User: A glutamate in one of the target's loops faces a row of binder arginines. The target is an HTH cro/C1-type domain-containing protein from Bacteroidota, and the binder is an 81-residue minibinder.

Target: MKSFGQQIKELREKEQWTQRRLANALDVDVAVLSRIENENRFPKKRVGDIIRVVSNLFDTPESYLKLTYLSDEIASILETEEDYQEILKVTEAKVHYGREKKSVQSKLNFENESD

Starting design: SSLGNLSPGELMNFLLSLDYSDLKFLRRLIRYRRHKRAAGGGEEAAVEALDAEVAADPEEDEPVSEEDLAMIKMAADILDQ

This is the structural model for those sequences.
Amino acid sequence: MKSFGQQIKELREKEQWTQRRLANALDVDVAVLSRIENENRFPKKRVGDIIRVVSNLFDTPESYLKLTYLSDEIASILETEEDYQEILKVTEAKVHYGREKKSVQSKLNFENESD
Amino acid sequence: SSLGNLSPGELMNFLLSLDYSDLKFLRRLIRYRRHKRAAGGGEEAAVEALDAEVAADPEEDEPVSEEDLAMIKMAADILDQ
């Protein structure tokens, strides 16, 4: 599977855009774009915006780009963790809990849920 | 539940359900666990080290909230049993 940065590079090259042109469209320095494409390193504060702009520029589903980015980042975060499966399980539980808490608080003034 | 036995489709659906704040939680959880191990299990030292690391990281945009810290501690306790 291609990395997220490699996918951006291939989308750009298919349209015959220079790195400078795409960097301008993303409002980043050319050096930043080169790191994105060749090292798969992103300014984390800008990644959501970058994904949205790339999706619009090259008519690529935003969900696909997001999935690729999230997969790459999770693999990188967990690279040295031997219990990565349990870490993912806890993370899934946290996501589920957050959704359940928000739903209860918006509907019923949650009073007794603490687990 | 059955996260360790997820089919490729179930894993894809889980990953699609994540947002960028879930990555922030995951990064902070891993940082906290590393500090806790380095501190011989000491939570106060691990919290101080996590807070300092987040404050020093230019890619972090906000401090660790009380709610986030509580979730991180709970997750770490579960993982370290």
């Amino acid at each position: 599977m291609k990395s997220f940065g490699q996918q951006i590079k291939e989308l750009r090259e298919k349209e015959q855009w220079t790195q400078r042109r795409l960097a301008n469209a993303l409002d980043v320095d050319v050096a930043v774009l080169s790191r994105i494409e060749n090292e798969n390193r992103f300014p984390k504060k800008r990644v959501g915006d970058i994904i949205r702009v790339v999706s619009n520029l090259f008519d690529t589903p935003e969900s696909y780009l997001k999935l690729t980015y999230l997969s790459d980042e999770i693999a990188s975060i967990l690279e040295t963790e031997e219990d990565y499966q349990e870490i993912l399980k806890v993370t899934e539980a946290k996501v589920h809990y957050g959704r359940e808490k928000k739903s209860v608080q918006s509907k019923l003034n949650f009073e007794n849920e603490s687990d | 539940s059955s996260l360790g036995n997820l089919s490729p489709g179930e894993l894809m659906n889980f990953l699609l359900s994540l947002d960028y704040s879930d990555l922030k939680f995951l990064r902070r959880l891993i940082r906290y666990r590393r500090h806790k191990r380095a501190a011989g299990g000491g939570e106060e030292a691990a919290v101080e080290a996590l807070d300092a690391e987040v404050a020093a990281d230019p890619e972090e945009d906000e401090p660790v909230s009380e709610e986030d810290l509580a979730m991180i501690k709970m997750a770490a306790d579960i993982l370290d049993q």

How do they meet?

Model: That glutamate, target E81, forms salt bridges with R33, R34 and R37 on binder helix 2. The same helix lays Y20, L23, L26 and I30 along a largely hydrophobic target surface. Every structure and outcome here is a computational prediction, not an assay result. Each candidate is built on and compared with the baseline, the best design so far.

User: Would Y20F/L23Q/R34K likely compromise the binder's hold?

Model: Yes, likely severely. Originally, binder Y20 nestles against target V47, G48 and I51, L23 contacts target L70 and I74, and R34 bonds with target T80 and E81. The candidate cannot be placed reliably. Burying a polar glutamine may be costly, but no edit is isolated.

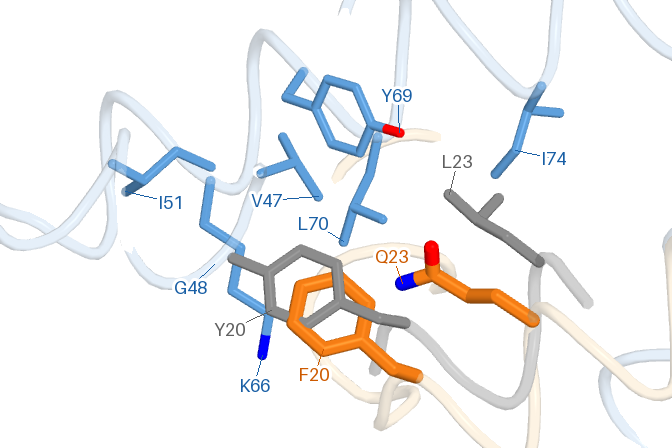
Y20F and L23Q overlaid on the baseline pose, with old side chains gray, new ones orange and target residues, including I51, Y69 and L70, blue. Only one of the repeated predictions is pictured each time, with dashes for its possible hydrogen bonds; a bond that most other predictions lack is treated as absent in the text.

User: Is the L3F candidate worse at binding than the baseline?

Model: No, it is predicted to be equivalent. In the binder's opening loop, leucine rests on target K89, while phenylalanine only grazes target Q85, L88 and K89. The ring apparently finds nothing to fill.

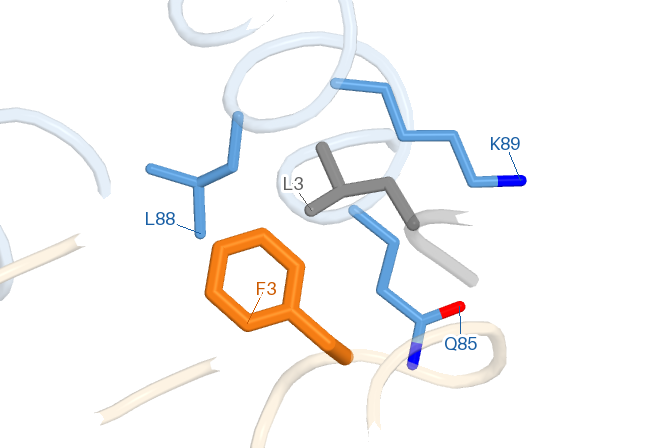
L3F near target Q85, L88 and K89, with the old binder overlaid on the new pose.

User: Pick the word for binding with S17D: stronger or weaker?

Model: Neither; it is modelled as about equal. On binder helix 1, a backbone hydrogen bond to target R99 gives way to packing and a salt bridge with it. Binder L16 and L26 lose contact with target L67 and I74 respectively, perhaps offsetting the charge pairing.

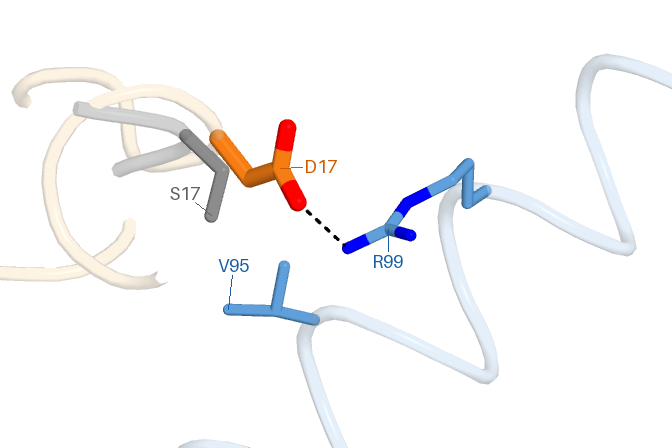
S17D beside target V95 and R99.

User: True or false: F14L/Y20F would boost affinity.

Model: False; predicted affinity stays level. On binder helix 1, position 14 keeps target E92 and trades T91 for L88. Binder F20 retains most of tyrosine's packing, exchanging target K66 for L70, and binder L6 gains a backbone hydrogen bond to target Q85. The tyrosine hydroxyl looks dispensable, which casts suspicion on L23Q or R34K in the first candidate.

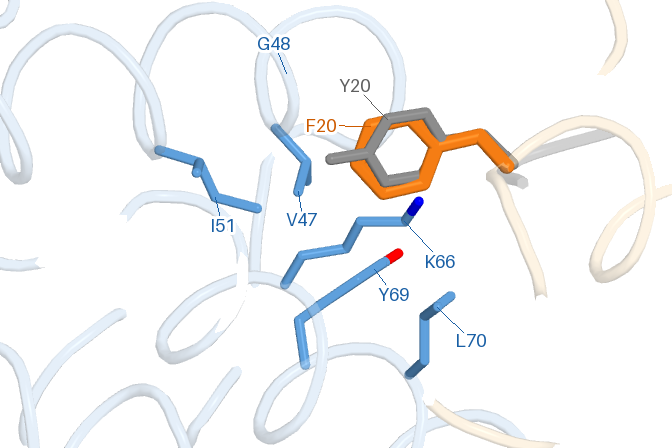
Y20F among target V47, G48, I51, Y69 and L70.

User: Would L26M/R27Y/R33S likely loosen the hold?

Model: Yes, probably by a lot. On the baseline's helix 2, L26 touches target I74 and I77, R27 pairs with target E73, and R33 with target E81 and D83. No dependable pose emerges afterward. Removing positive charges opposite these acidic residues is a plausible cause.

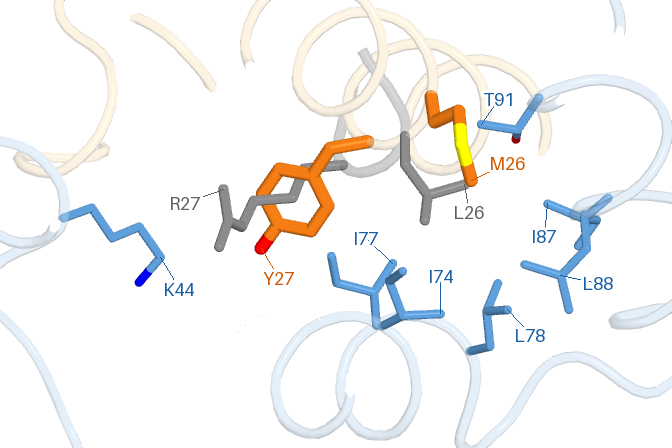
L26M and R27Y overlaid on the baseline pose near target K44, I74 and I77.

User: Does L18M bind worse than the baseline?

Model: No, it is predicted to bind better. In the loop before binder helix 2, leucine offers a backbone hydrogen bond to target K66, whereas methionine packs against target I74. Its flexible, unbranched chain may reach that hydrophobic surface more easily. L18M joins the baseline.

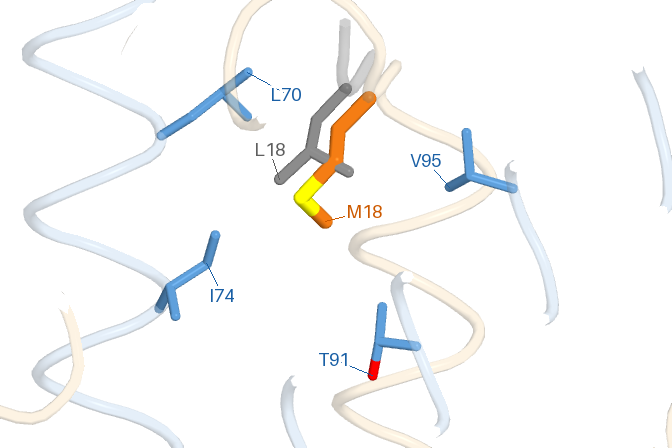
L18M with target L70, I74, T91 and V95.

User: Stronger or weaker with F14N?

Model: Much weaker, by prediction. Both side chains lie against target E92, so the contacts alone do not explain it. Since leucine is tolerated here alongside Y20F, this helix 1 position may need hydrophobic bulk that asparagine lacks.

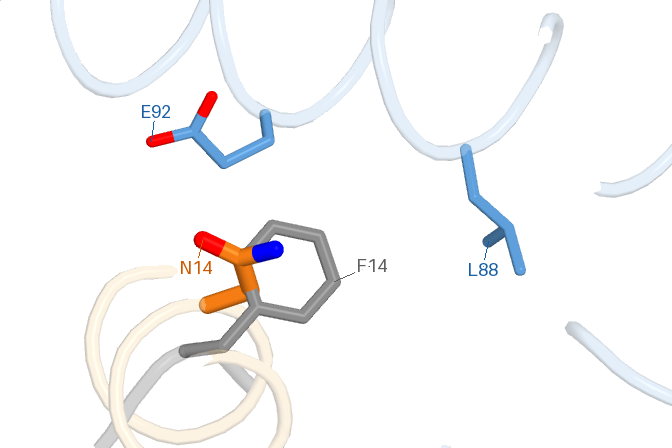
F14N beside target L88 and E92.

User: True or false: L16Q would raise affinity.

Model: False; computed affinity is about unchanged. This helix 1 leucine only brushes target S63 and L67, and glutamine makes no lasting contact, so there seems little to lose. Binder P58 gains a backbone hydrogen bond to target K45 without evident benefit.

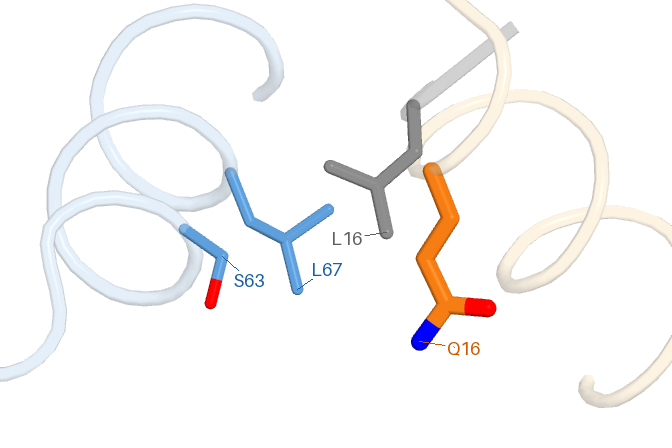
L16Q near target S63 and L67.

User: Would S2N/L15M/R37Q likely compromise the hold?

Model: Yes, it likely would. Binder loop position 2 has no stable target contact either way. On helix 1, M15 extends leucine's packing from target L67 to L70, S71 and I74, but binder Q37 gives up the salt bridge to target E81. That loss may outweigh the extra packing.

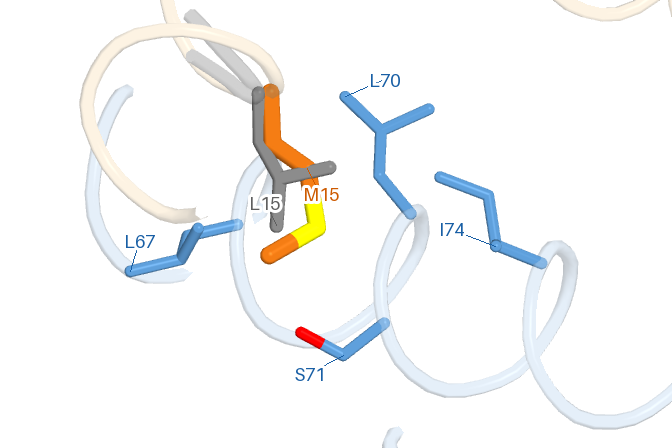
L15M against target L67, L70, S71 and I74.

User: Is N5P/P58R a worse binder than the baseline?

Model: No, it is modelled as better, and both loop edits carry forward. Binder P5 settles onto target Q85, which asparagine only skims, and binder L6 gains packing on target L88 and E92. Binder R58 makes a backbone hydrogen bond to target K45 that the baseline lacks. Proline may steady one loop while its removal frees the other, though their shares are unknown.

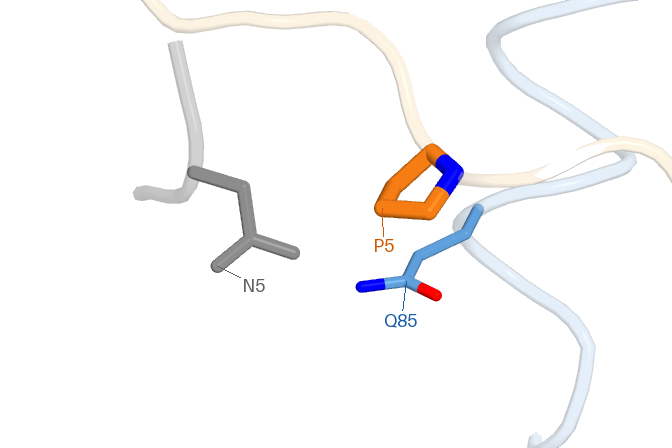
N5P at target Q85, with the old binder overlaid on the new pose.

User: Which word fits L6V/L26K: stronger or weaker?

Model: Weaker, and the predicted drop is large. The baseline's L6 lies on target L88, K89 and E92, and its L26 on target I74 and I77. The candidate's placement is uncertain. Lysine would bring a charge against those isoleucines, and the shorter valine may also lose packing.

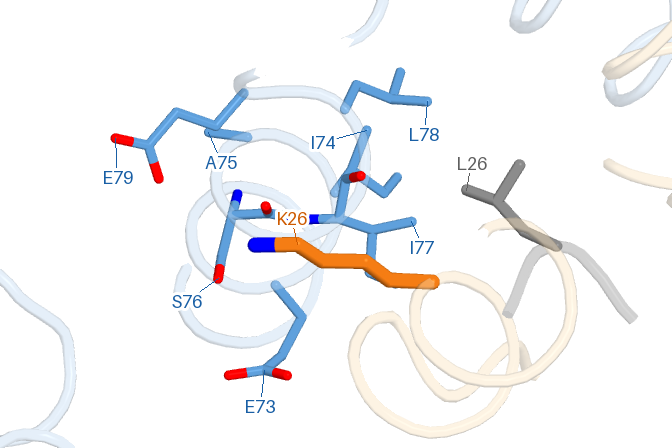
L26K overlaid on the baseline pose near target I74, I77 and L78.

User: True or false: I30F would boost affinity.

Model: False; expected affinity falls steeply. On binder helix 2, I30 fits among target I77, L78, E81 and I87, and phenylalanine yields no trustworthy pose. Both are hydrophobic, so the likely problem is a ring too bulky for the space.

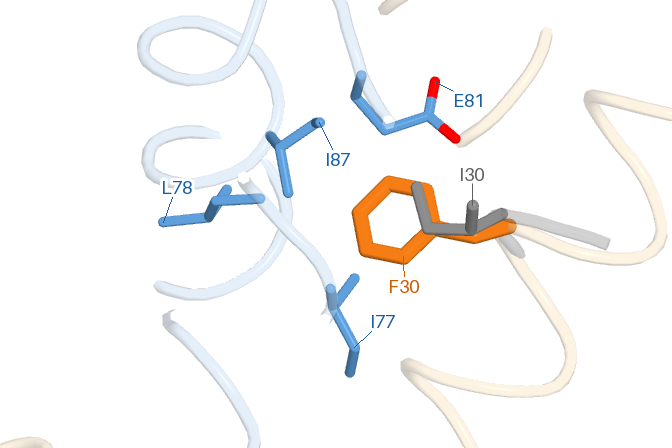
I30F among target I77, L78, E81 and I87.

User: Would L6N/F25M likely weaken the grip?

Model: Yes, likely a great deal. Binder N6 merely grazes target K89, abandoning L88 and E92. On helix 2, M25 loses the ring's contact with target K94, and binder D22 loses its salt bridge to that lysine. A new hydrogen bond from binder R34 to the backbone of target I77 apparently cannot compensate.

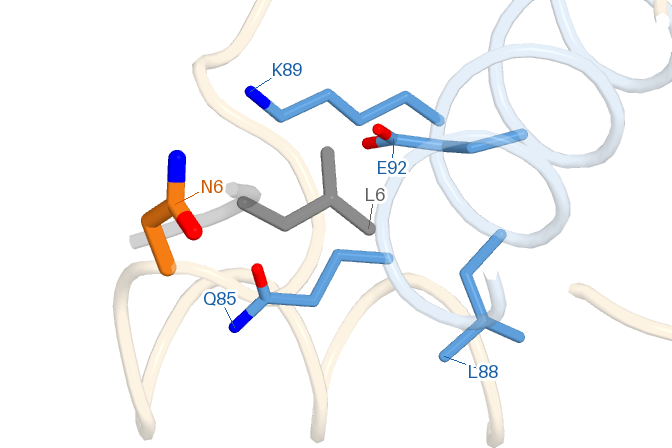
L6N near target Q85, L88, K89 and E92.

User: Is R34I/R37L worse at binding than the baseline?

Model: Yes, it is predicted to be far worse. Both helix 2 arginines pair with target E81, and R34 also hydrogen-bonds to target T80. The new contacts cannot be assigned with confidence, but hydrocarbon side chains can supply neither interaction.

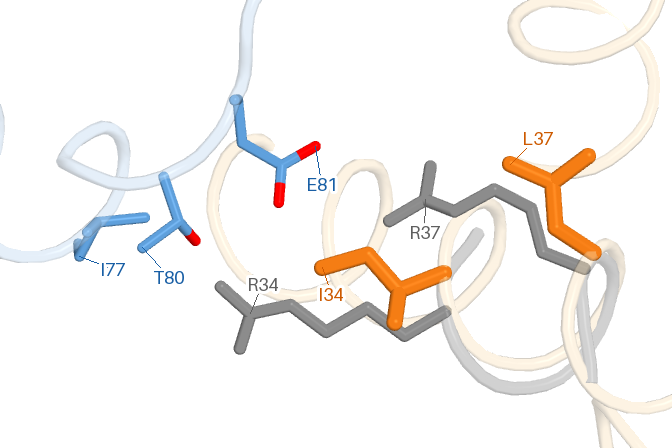
R34I and R37L overlaid on the baseline pose by target I77, T80 and E81.

User: Stronger or weaker with L6M?

Model: Neither; predicted binding is about equal, so the baseline keeps leucine. Methionine covers the same target residues, L88, K89 and E92, suggesting that either sizeable nonpolar chain serves this loop.

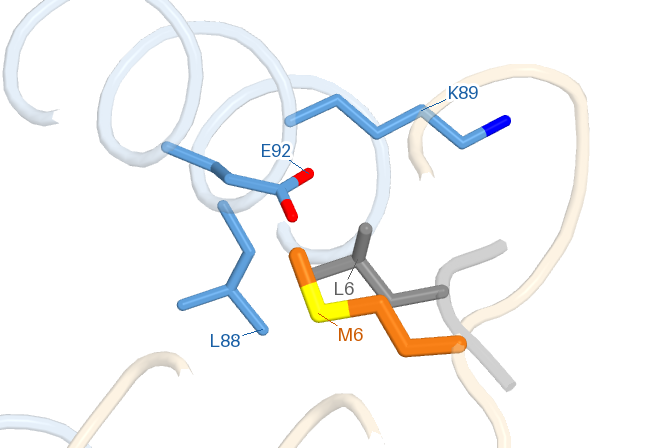
L6M against target L88, K89 and E92.

User: True or false: R58A/E60D/L79T would improve affinity.

Model: False; computed affinity drops sharply. Binder loop position 58 loses its backbone bond to target K45, which position 60 only brushes before and after. On helix 4, T79 still meets target E86, I87 and V90, but offers less hydrophobic surface. Despite gains elsewhere, including binder M18 on target L70, binder L6 loses target E92 and binder R34 its salt bridge to target E81. No single edit can be blamed.

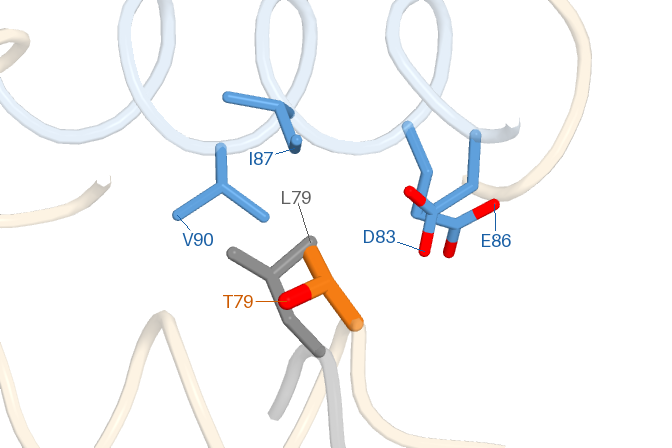
L79T beside target D83, E86, I87 and V90.

User: Would L6M/F25W/E59D likely compromise the hold?

Model: Unlikely; the hold would probably tighten, and this becomes the baseline. Binder M6 keeps leucine's contacts, while the broader ring of W25 reaches target T91 as well as K94. Binder loop residue D59 still touches target K44 but loses the bond to its backbone and the contact with target P43. Binder M71 gains target Y97, and binder L26 loses target I74. With L6M neutral alone, tryptophan is a plausible contributor, though it is not separated from E59D.

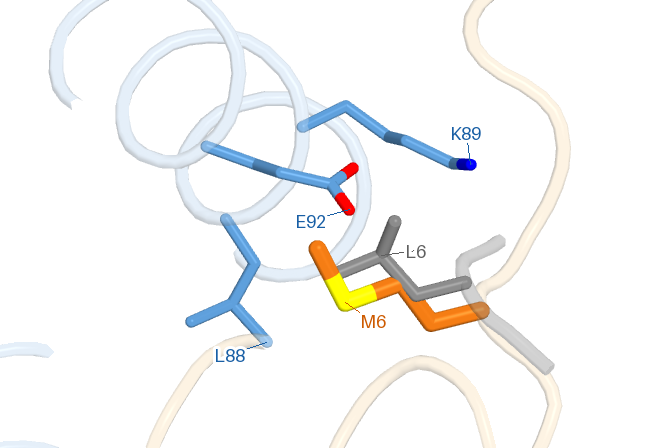
L6M with target L88, K89 and E92.

User: Does M18W/R34N bind worse than the baseline?

Model: Yes, it is predicted to. Binder W18 keeps target K66 and I74 and adds L70, T91 and V95, but binder N34 loses arginine's bonds to target T80 and E81. Binder L16 and A75 gain contacts, while binder M6 leaves target L88 and K89. The lost polar bonds, or shifts around the bulky tryptophan, may outweigh the added packing.

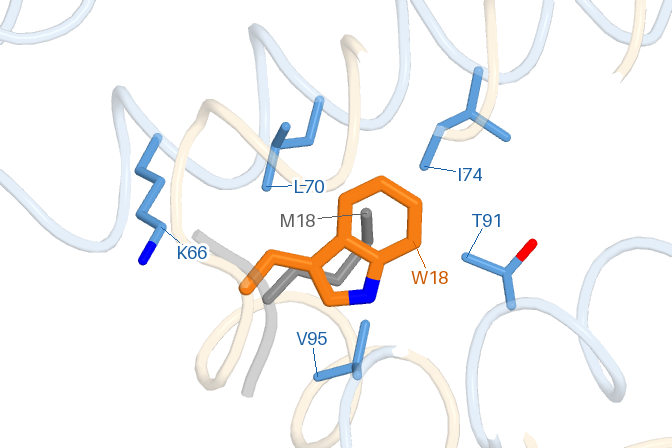
M18W among target K66, L70, I74, T91 and V95.

User: Which design is best overall?

Model: The one carrying N5P/L6M/L18M/F25W/P58R/E59D, which is predicted to bind far better than the start.

Final design: SSLGPMSPGELMNFLLSMDYSDLKWLRRLIRYRRHKRAAGGGEEAAVEALDAEVAADRDEDEPVSEEDLAMIKMAADILDQ

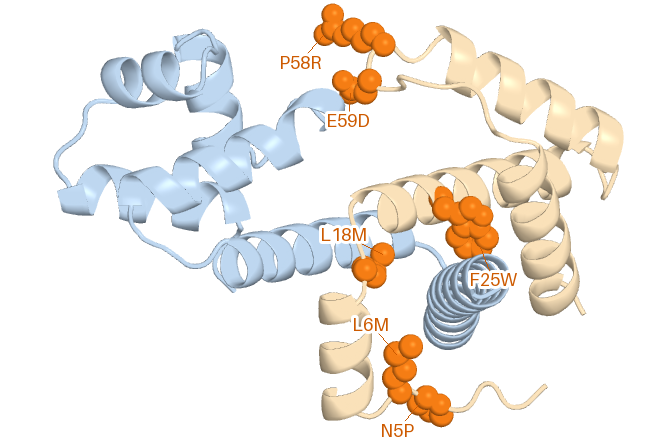
The final complex, with the target pale blue, the binder pale orange and side chains that differ from the start as orange spheres.

User: What does this target want from a binder?

Model: The predictions favor a helix 2 that combines fitted hydrophobic packing with positive charge. That means an aromatic ring at binder position 20, leucines at 23 and 26, and isoleucine at 30, with R27 facing target E73 and R33, R34 and R37 surrounding target E81. Much of this rests on combined edits.

Around that core, they favor methionine at binder position 18 reaching target I74, leucine or methionine at 6, and phenylalanine or leucine at 14. Grouped edits also support proline at 5, tryptophan at 25 against target T91 and K94, arginine at 58 and leucine at 79. Binder positions 3, 16 and 17 look more forgiving.

They argue against stripping the helix 2 arginines, putting polar or charged side chains into the main hydrophobic contacts, and crowding position 30 with a ring. Extra packing elsewhere does not rescue the candidates that give up a salt bridge to target E81.